Mutations in a minibinder against a Tannerella ATP synthase subunit

The target is the ATP synthase F1 complex delta/epsilon subunit N-terminal domain-containing protein from Tannerella.

Target sequence: MLKIRMISPSGIVYQGECSRIVFPGEVGRFEVLPKHAPIISSLVEGEIECYVASGGEARRIAIRSGFVEVKADRITACVEI

Starting binder sequence: SPEETVRFYQRQADGLVSQLERFLPISAELLEDALSVVRAMIREFERRGLDPSRLEAIAQRAEDAIEAAQ

Folding the sequences together gives this model.
């Protein structure tokens, strides 16, 4: 399970666990699964797709920009909406 | 190319500095989260032999703001 904390200047946008998450990166959308290698990446305008465990439905979060760090199945994303 | 890589990370630094400036006046708790991302980029700059000075400056401003809120 990935542990995500997604924030914006106005508050916590999402905090929880997810099985899969897709980010709109500068060179294209990229998917993060458990055991993903450490990365830090900028995010462009688009949607973050967060797939929570068991439910199967994606939560789609529209962002204008952001940055994300992935490390040891923990994700810290700072976004502007 | 090496020059393209440097330009890419310089753009990332510019964006991250701008973003953290937006977090500075708002909340110490949220600023801690944003600061952790900036620190990760500082480590990436150091790993690549790039100059992290601008990132370090904004990180210091964030640290000062967090201390002032306590």
């Amino acid at each position: 399970m990935l542990k995500i904390r997604m924030i914006s200047p106005s508050g916590i946008v999402y905090q929880g666990e997810c099985s899969r998450i897709v980010f709109p990166g500068e060179v294209g959308r990229f998917e993060v699964l458990p055991k993903h290698a450490p990365i830090i990446s900028s995010l462009v305008e688009g949607e973050i797709e967060c797939y929570v465990a068991s439910g199967g439905e994606a939560r789609r979060i529209a962002i204008r920009s952001g940055f994300v760090e992935v490390k040891a199945d923990r994700i810290t994303a700072c976004v502007e909406i | 190319s090496p020059e393209e890589t440097v330009r890419f990370y310089q753009r990332q630094a510019d964006g991250l500095v701008s973003q953290l400036e937006r977090f500075l006046p708002i909340s110490a708790e949220l600023l801690e989260d944003a600061l952790s991302v900036v620190r990760a980029m500082i480590r990436e700059f150091e790993r690549r032999g790039l100059d992290p000075s601008r990132l370090e400056a904004i990180a210091q401003r964030a640290e000062d703001a967090i201390e002032a809120a306590q």

All structures here are models, and every effect on binding is a prediction drawn from them.

Trial 1 introduces Q12H and R22Y into helix 1 of the starting binder, the first template. Against this baseline, the pair lowers predicted affinity. Gln12 hydrogen bonds to target Glu26 and Ser42, whereas His12 keeps a bond only to the Ser42 backbone. Tyr22 lies against target Pro9 and Glu80 but cannot replace the salt bridge from Arg22 to Glu80. Either polar loss could contribute.

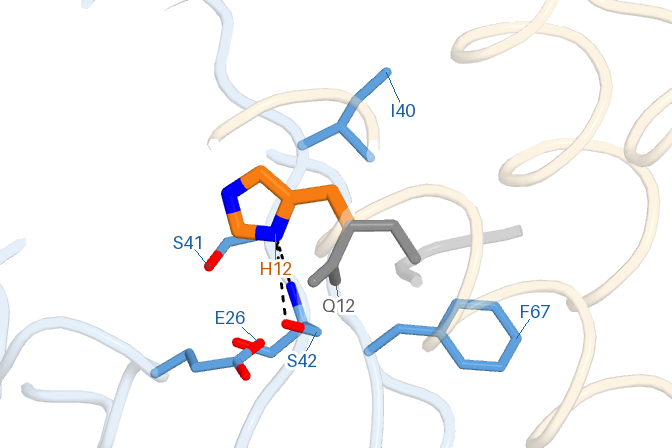
Q12H near target Glu26, Ser41, Ser42 and Phe67, with the old side chain gray, the new one orange and target residues blue. Here and below, any dashes link polar atoms that lie close in one sampled model; a bond that most other predictions lack is treated as absent in the text.

In trial 2, the I26W variant's predicted affinity decreases. Ile26, in the binder's loop, rests on target Pro9. With tryptophan there, no reliable binding arrangement emerges, perhaps because the indole is too bulky.

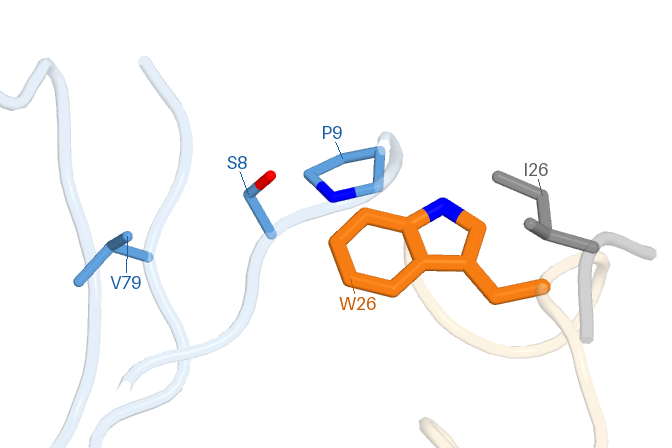
I26W with target Ser8, Pro9 and Val79.

In trial 3, the I26A/V37T variant's modeled engagement with the target fades sharply, and its placement becomes uncertain. Alanine shortens the side chain that meets target Pro9, while threonine puts a hydroxyl where helix 2 meets target Thr76 and Cys78. Their effects cannot be separated.

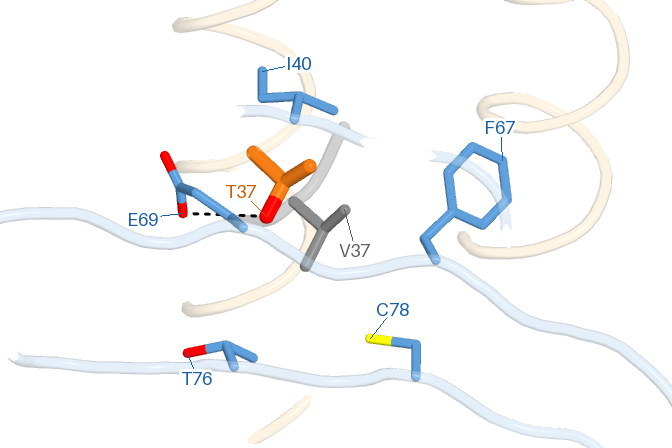
V37T with target Phe67, Thr76 and Cys78.

In trial 4, A34L greatly raises predicted affinity over the template. Like alanine, this helix 2 leucine only grazes target Ile7 and Cys78. However, binder Gln19 and Leu20 now reach target Phe67, and binder Phe23 reaches Cys78, although Gln12 and Gln19 each give up a hydrogen bond. The larger side chain may act indirectly, adjusting how the helices sit. A34L is carried forward.

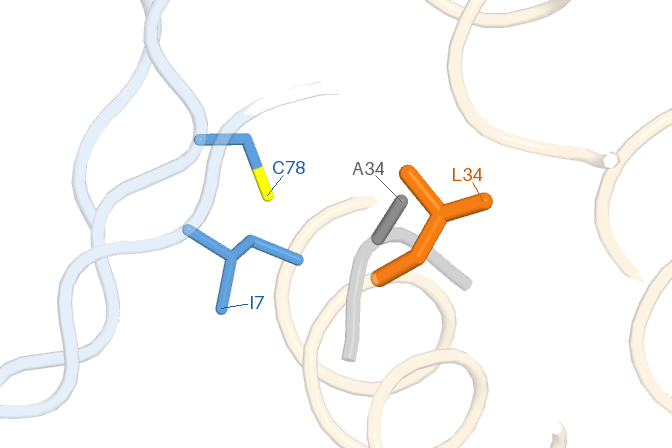
A34L with target Ile7 and Cys78.

In trial 5, the F23L/S36K variant's predicted affinity drops steeply, with no dependable model of the complex. The template's loop residue Phe23 covers target Ile7, Ser8, Pro9, Cys78 and Val79, and its Ser36 hydrogen bonds to target Glu69. Leucine may cover that patch less well, and lysine, despite its complementary charge, may be too long to replace serine.

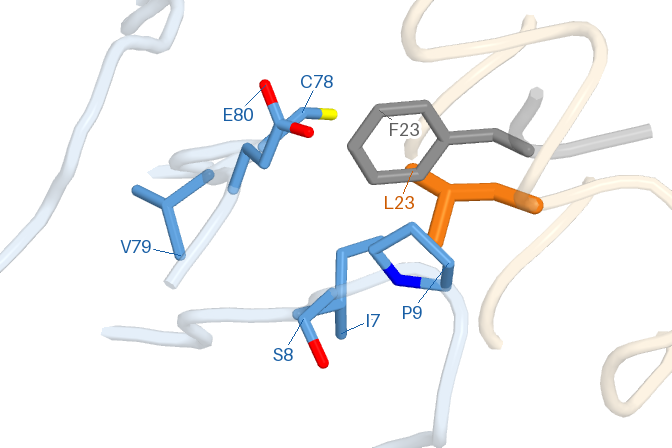
F23L with target Ile7, Pro9, Cys78 and Val79.

In trial 6, the L30D/M41Q variant's engagement is expected to weaken greatly, and its position is again unresolved. Both mutations make nonpolar helix 2 contacts polar: Leu30 lies against target Ile7, Gly11 and Ile12, and Met41 against target Ile40 and Phe67. This trial cannot assign the loss to either.

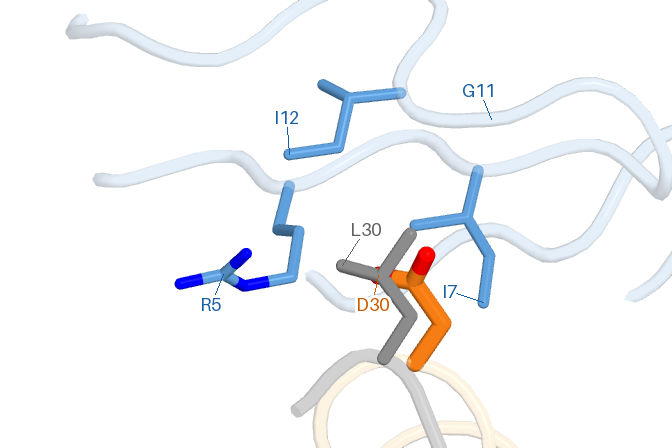
L30D with target Arg5, Ile7, Gly11 and Ile12.

In trial 7, I26L with L34A lowers predicted affinity from the baseline. Residue 26 trades target Ile7 for Pro9. Binder Gln19 and Leu20 leave target Phe67, while helix 1 regains contacts with target Glu26. This resembles an undoing of trial 4, though I26L may also contribute.

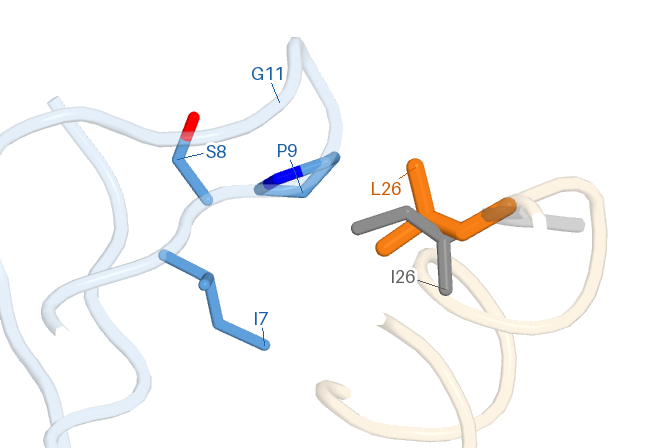
I26L with target Ile7, Ser8, Pro9 and Gly11.

In trial 8, the L31V variant's predicted affinity decreases markedly. Neither side chain at this helix 2 position touches the target consistently. Yet binder Gln19 and Leu20 lose target Phe67, Phe23 loses target Cys78, and helix 1 again meets target Glu26. Leu31 may support the binder's shape in a way that the shorter, branched valine cannot.

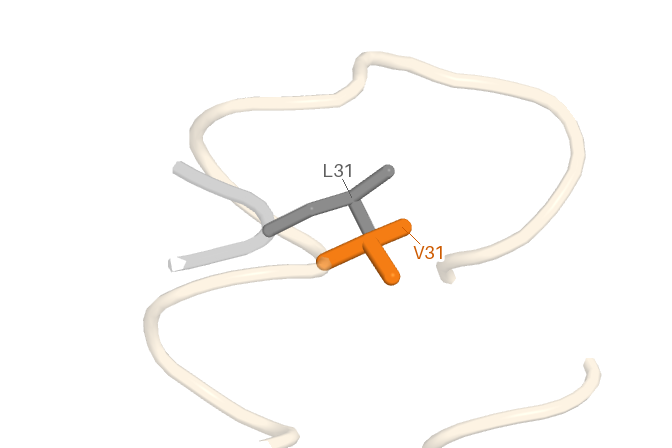
L31V, with no target residue close enough to be drawn.

In trial 9, the Q19M/E44D variant's modeled engagement remains about steady. Met19 extends the glutamine's contact with target Phe67 to Gly66 and Cys78, and Asp44, like Glu44, touches target Ile40. Lost contacts from binder Leu20 to Phe67 and from Phe23 to target Val79 may offset the gain. The template is unchanged.

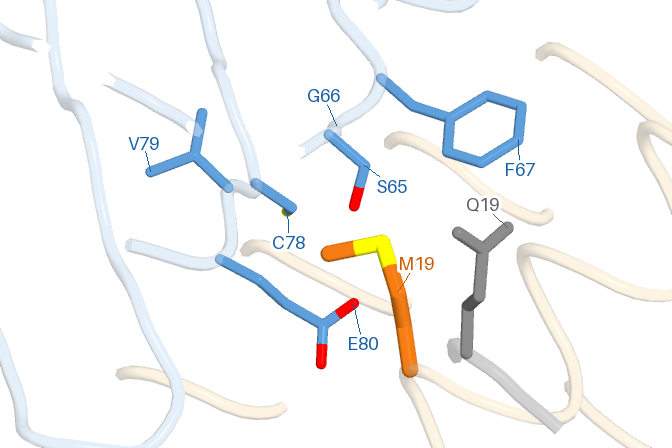
Q19M with target Gly66, Phe67 and Cys78.

In trial 10, F23M greatly lowers predicted affinity relative to the template. Methionine retains target Ile7, Ser8 and Pro9 but misses Cys78 and Val79, and binder Arg43 loses its salt bridge to target Glu69. In this binding arrangement, a flexible chain seems a poor substitute for the broad ring.

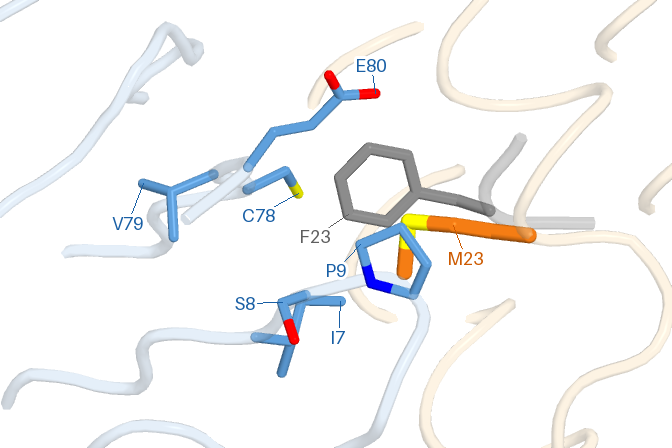
F23M with target Ile7, Ser8, Pro9, Cys78 and Val79.

In trial 11, the F23G/L30D variant's predicted affinity increases greatly, and the binder shifts on the target. Gly23 makes no lasting contact. Asp30 keeps the leucine's contact with target Ile7, forms a salt bridge with Arg5 and hydrogen bonds to the Ile12 backbone. Binder Leu16, Gln19 and Leu20 leave target Phe67, and binder Thr5 and Phe8 move onto it, with Phe8 also covering Cys78 and Val79.

Removing the Phe23 side chain may permit a shift that leucine and methionine do not. Since L30D also appeared in trial 6, its value probably depends on context, and neither mutation can be credited alone. Both are carried forward.

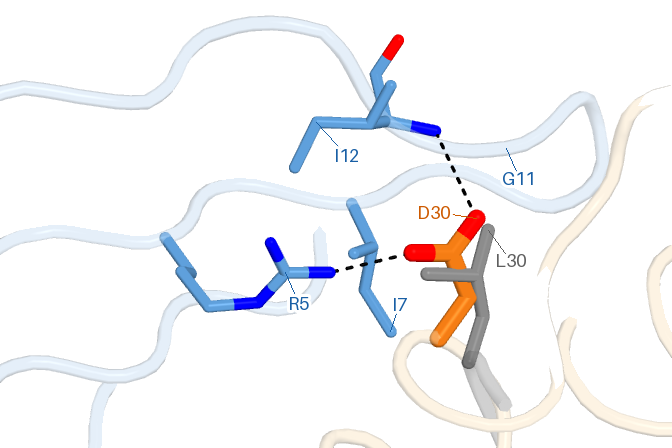
L30D with target Arg5, Ile7, Gly11 and Ile12.

In trial 12, the V37I variant's engagement is expected to stay near that of the new template. Isoleucine keeps target Thr76 and Cys78 and adds Phe67, Val68 and Glu69, while binder Ala40 loses target Ile40. The site appears to accommodate the extra carbon without rewarding it, and Val37 stays.

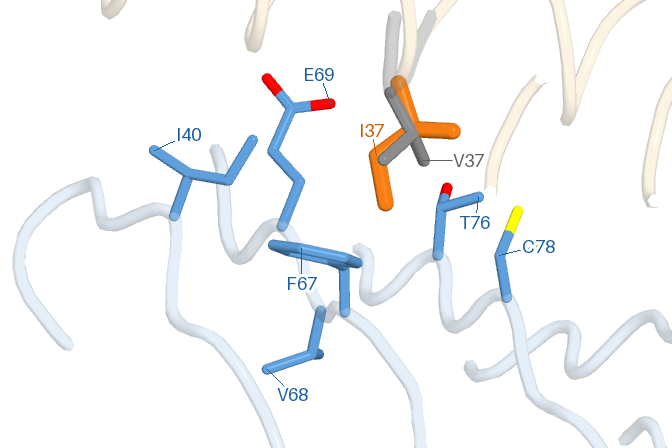
V37I with target Phe67, Val68, Glu69, Thr76 and Cys78.

In trial 13, F8Q with A40R lowers predicted affinity far below the baseline and leaves the binding arrangement uncertain. The template's Phe8 lies across target Gly66, Phe67 and Cys78 through Glu80, and its Ala40 sits against target Ile40 and Glu69. Glutamine removes the aromatic surface and arginine may crowd a close fit, so either could be responsible.

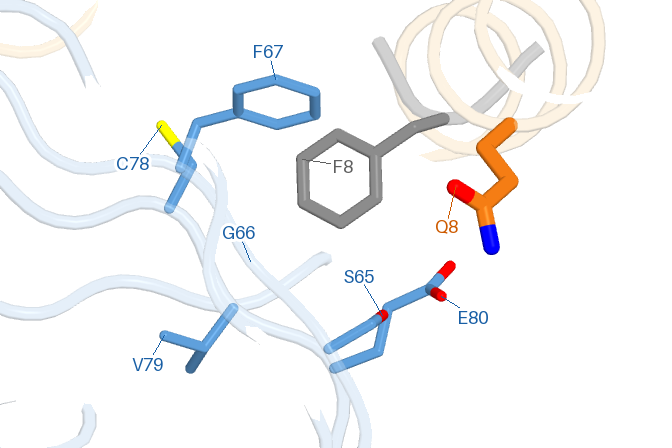
F8Q laid onto the template's pose, with target Gly66, Phe67, Cys78, Val79 and Glu80.

In trial 14, the F8Y/S36P variant's predicted affinity falls sharply, again without a trustworthy complex. Tyrosine adds a hydroxyl to the ring lying on the target's strands. Proline removes the serine's hydrogen bond to target Glu69 and may distort helix 2, so the result does not show whether tyrosine alone is tolerated.

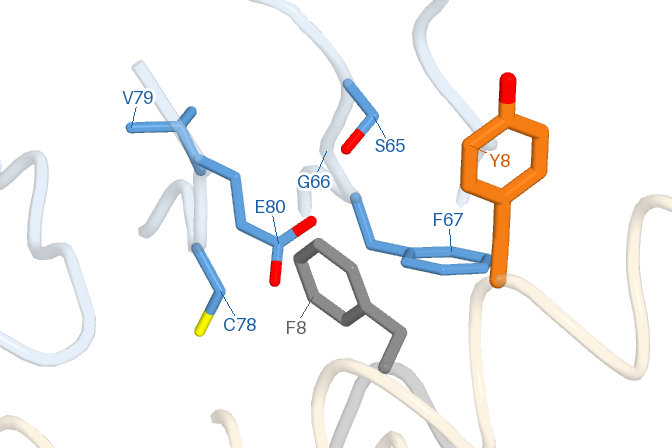
F8Y laid onto the template's pose, with target Gly66, Phe67, Cys78, Val79 and Glu80.

In trial 15, the Y9F/I26G variant's modeled engagement intensifies. Without the hydroxyl, helix 1 residue 9 keeps target Phe67 and also reaches Cys78, plausibly suiting this nonpolar patch. Ile26 only brushes target Gly11 in the shifted arrangement, so glycine sacrifices little there. Binder Leu16 and Gln19 lose hydrogen bonds to the target Pro9 backbone. Neither mutation is isolated, and both enter the template.

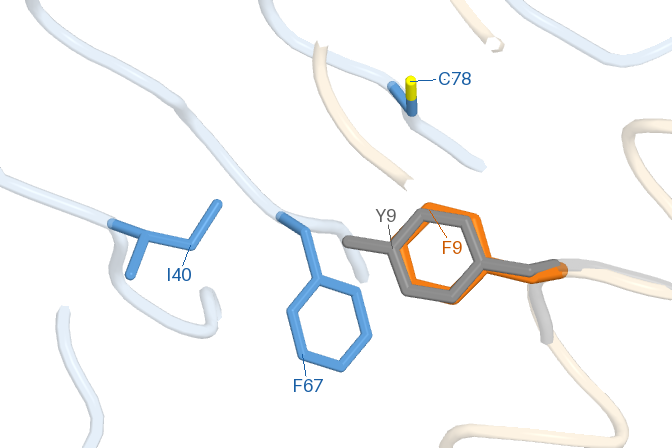
Y9F with target Ile40, Phe67 and Cys78.

In trial 16, R11V with E29D keeps predicted affinity near the baseline. The shorter side chains give up salt bridges from binder Arg11 to target Glu80 and from binder Glu29 to target Arg5. The contacts do not explain why this costs so little, though exposed salt bridges often contribute weakly. Neither mutation is retained.

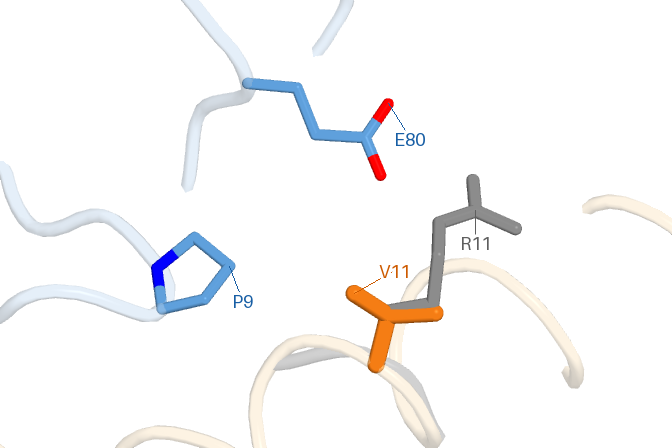
R11V with target Pro9 and Glu80.

The best design is that of trial 15, carrying Y9F, F23G, I26G, L30D and A34L. Its modeled interface is confident, and it is predicted to bind far better than the starting design.

Final binder sequence: SPEETVRFFQRQADGLVSQLERGLPGSAEDLEDLLSVVRAMIREFERRGLDPSRLEAIAQRAEDAIEAAQ

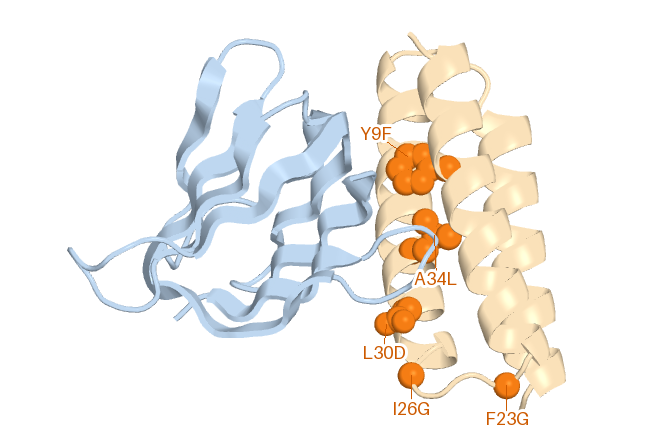
The final complex, with the target pale blue, the binder pale orange and side chains that differ from the start as orange spheres.

The predictions favor nonpolar cover for the target's strand surface around Phe67, Cys78 and Ile40. The binder supplies it with aromatic rings at positions 8 and 9, valine or isoleucine at 37, a small Ala40 and Met41. At the edges, acidic Asp30 and Asp33 pair with target Arg5, Ser36 bonds to target Glu69, and Gln12 and Gln19 bond to the backbones of target Val79 and Ser10. Leucines at binder positions 31 and 34 are favored despite little direct contact, as are glycines at 23 and 26 alongside their partner mutations.

The models argue against shortening Leu31 and, in the earlier arrangement, against tryptophan at 26 or methionine at 23. More tentatively, because they were tried only in pairs, they discourage polar replacements at 8, 37 and 41, long basic side chains at 36 and 40, and proline at 36.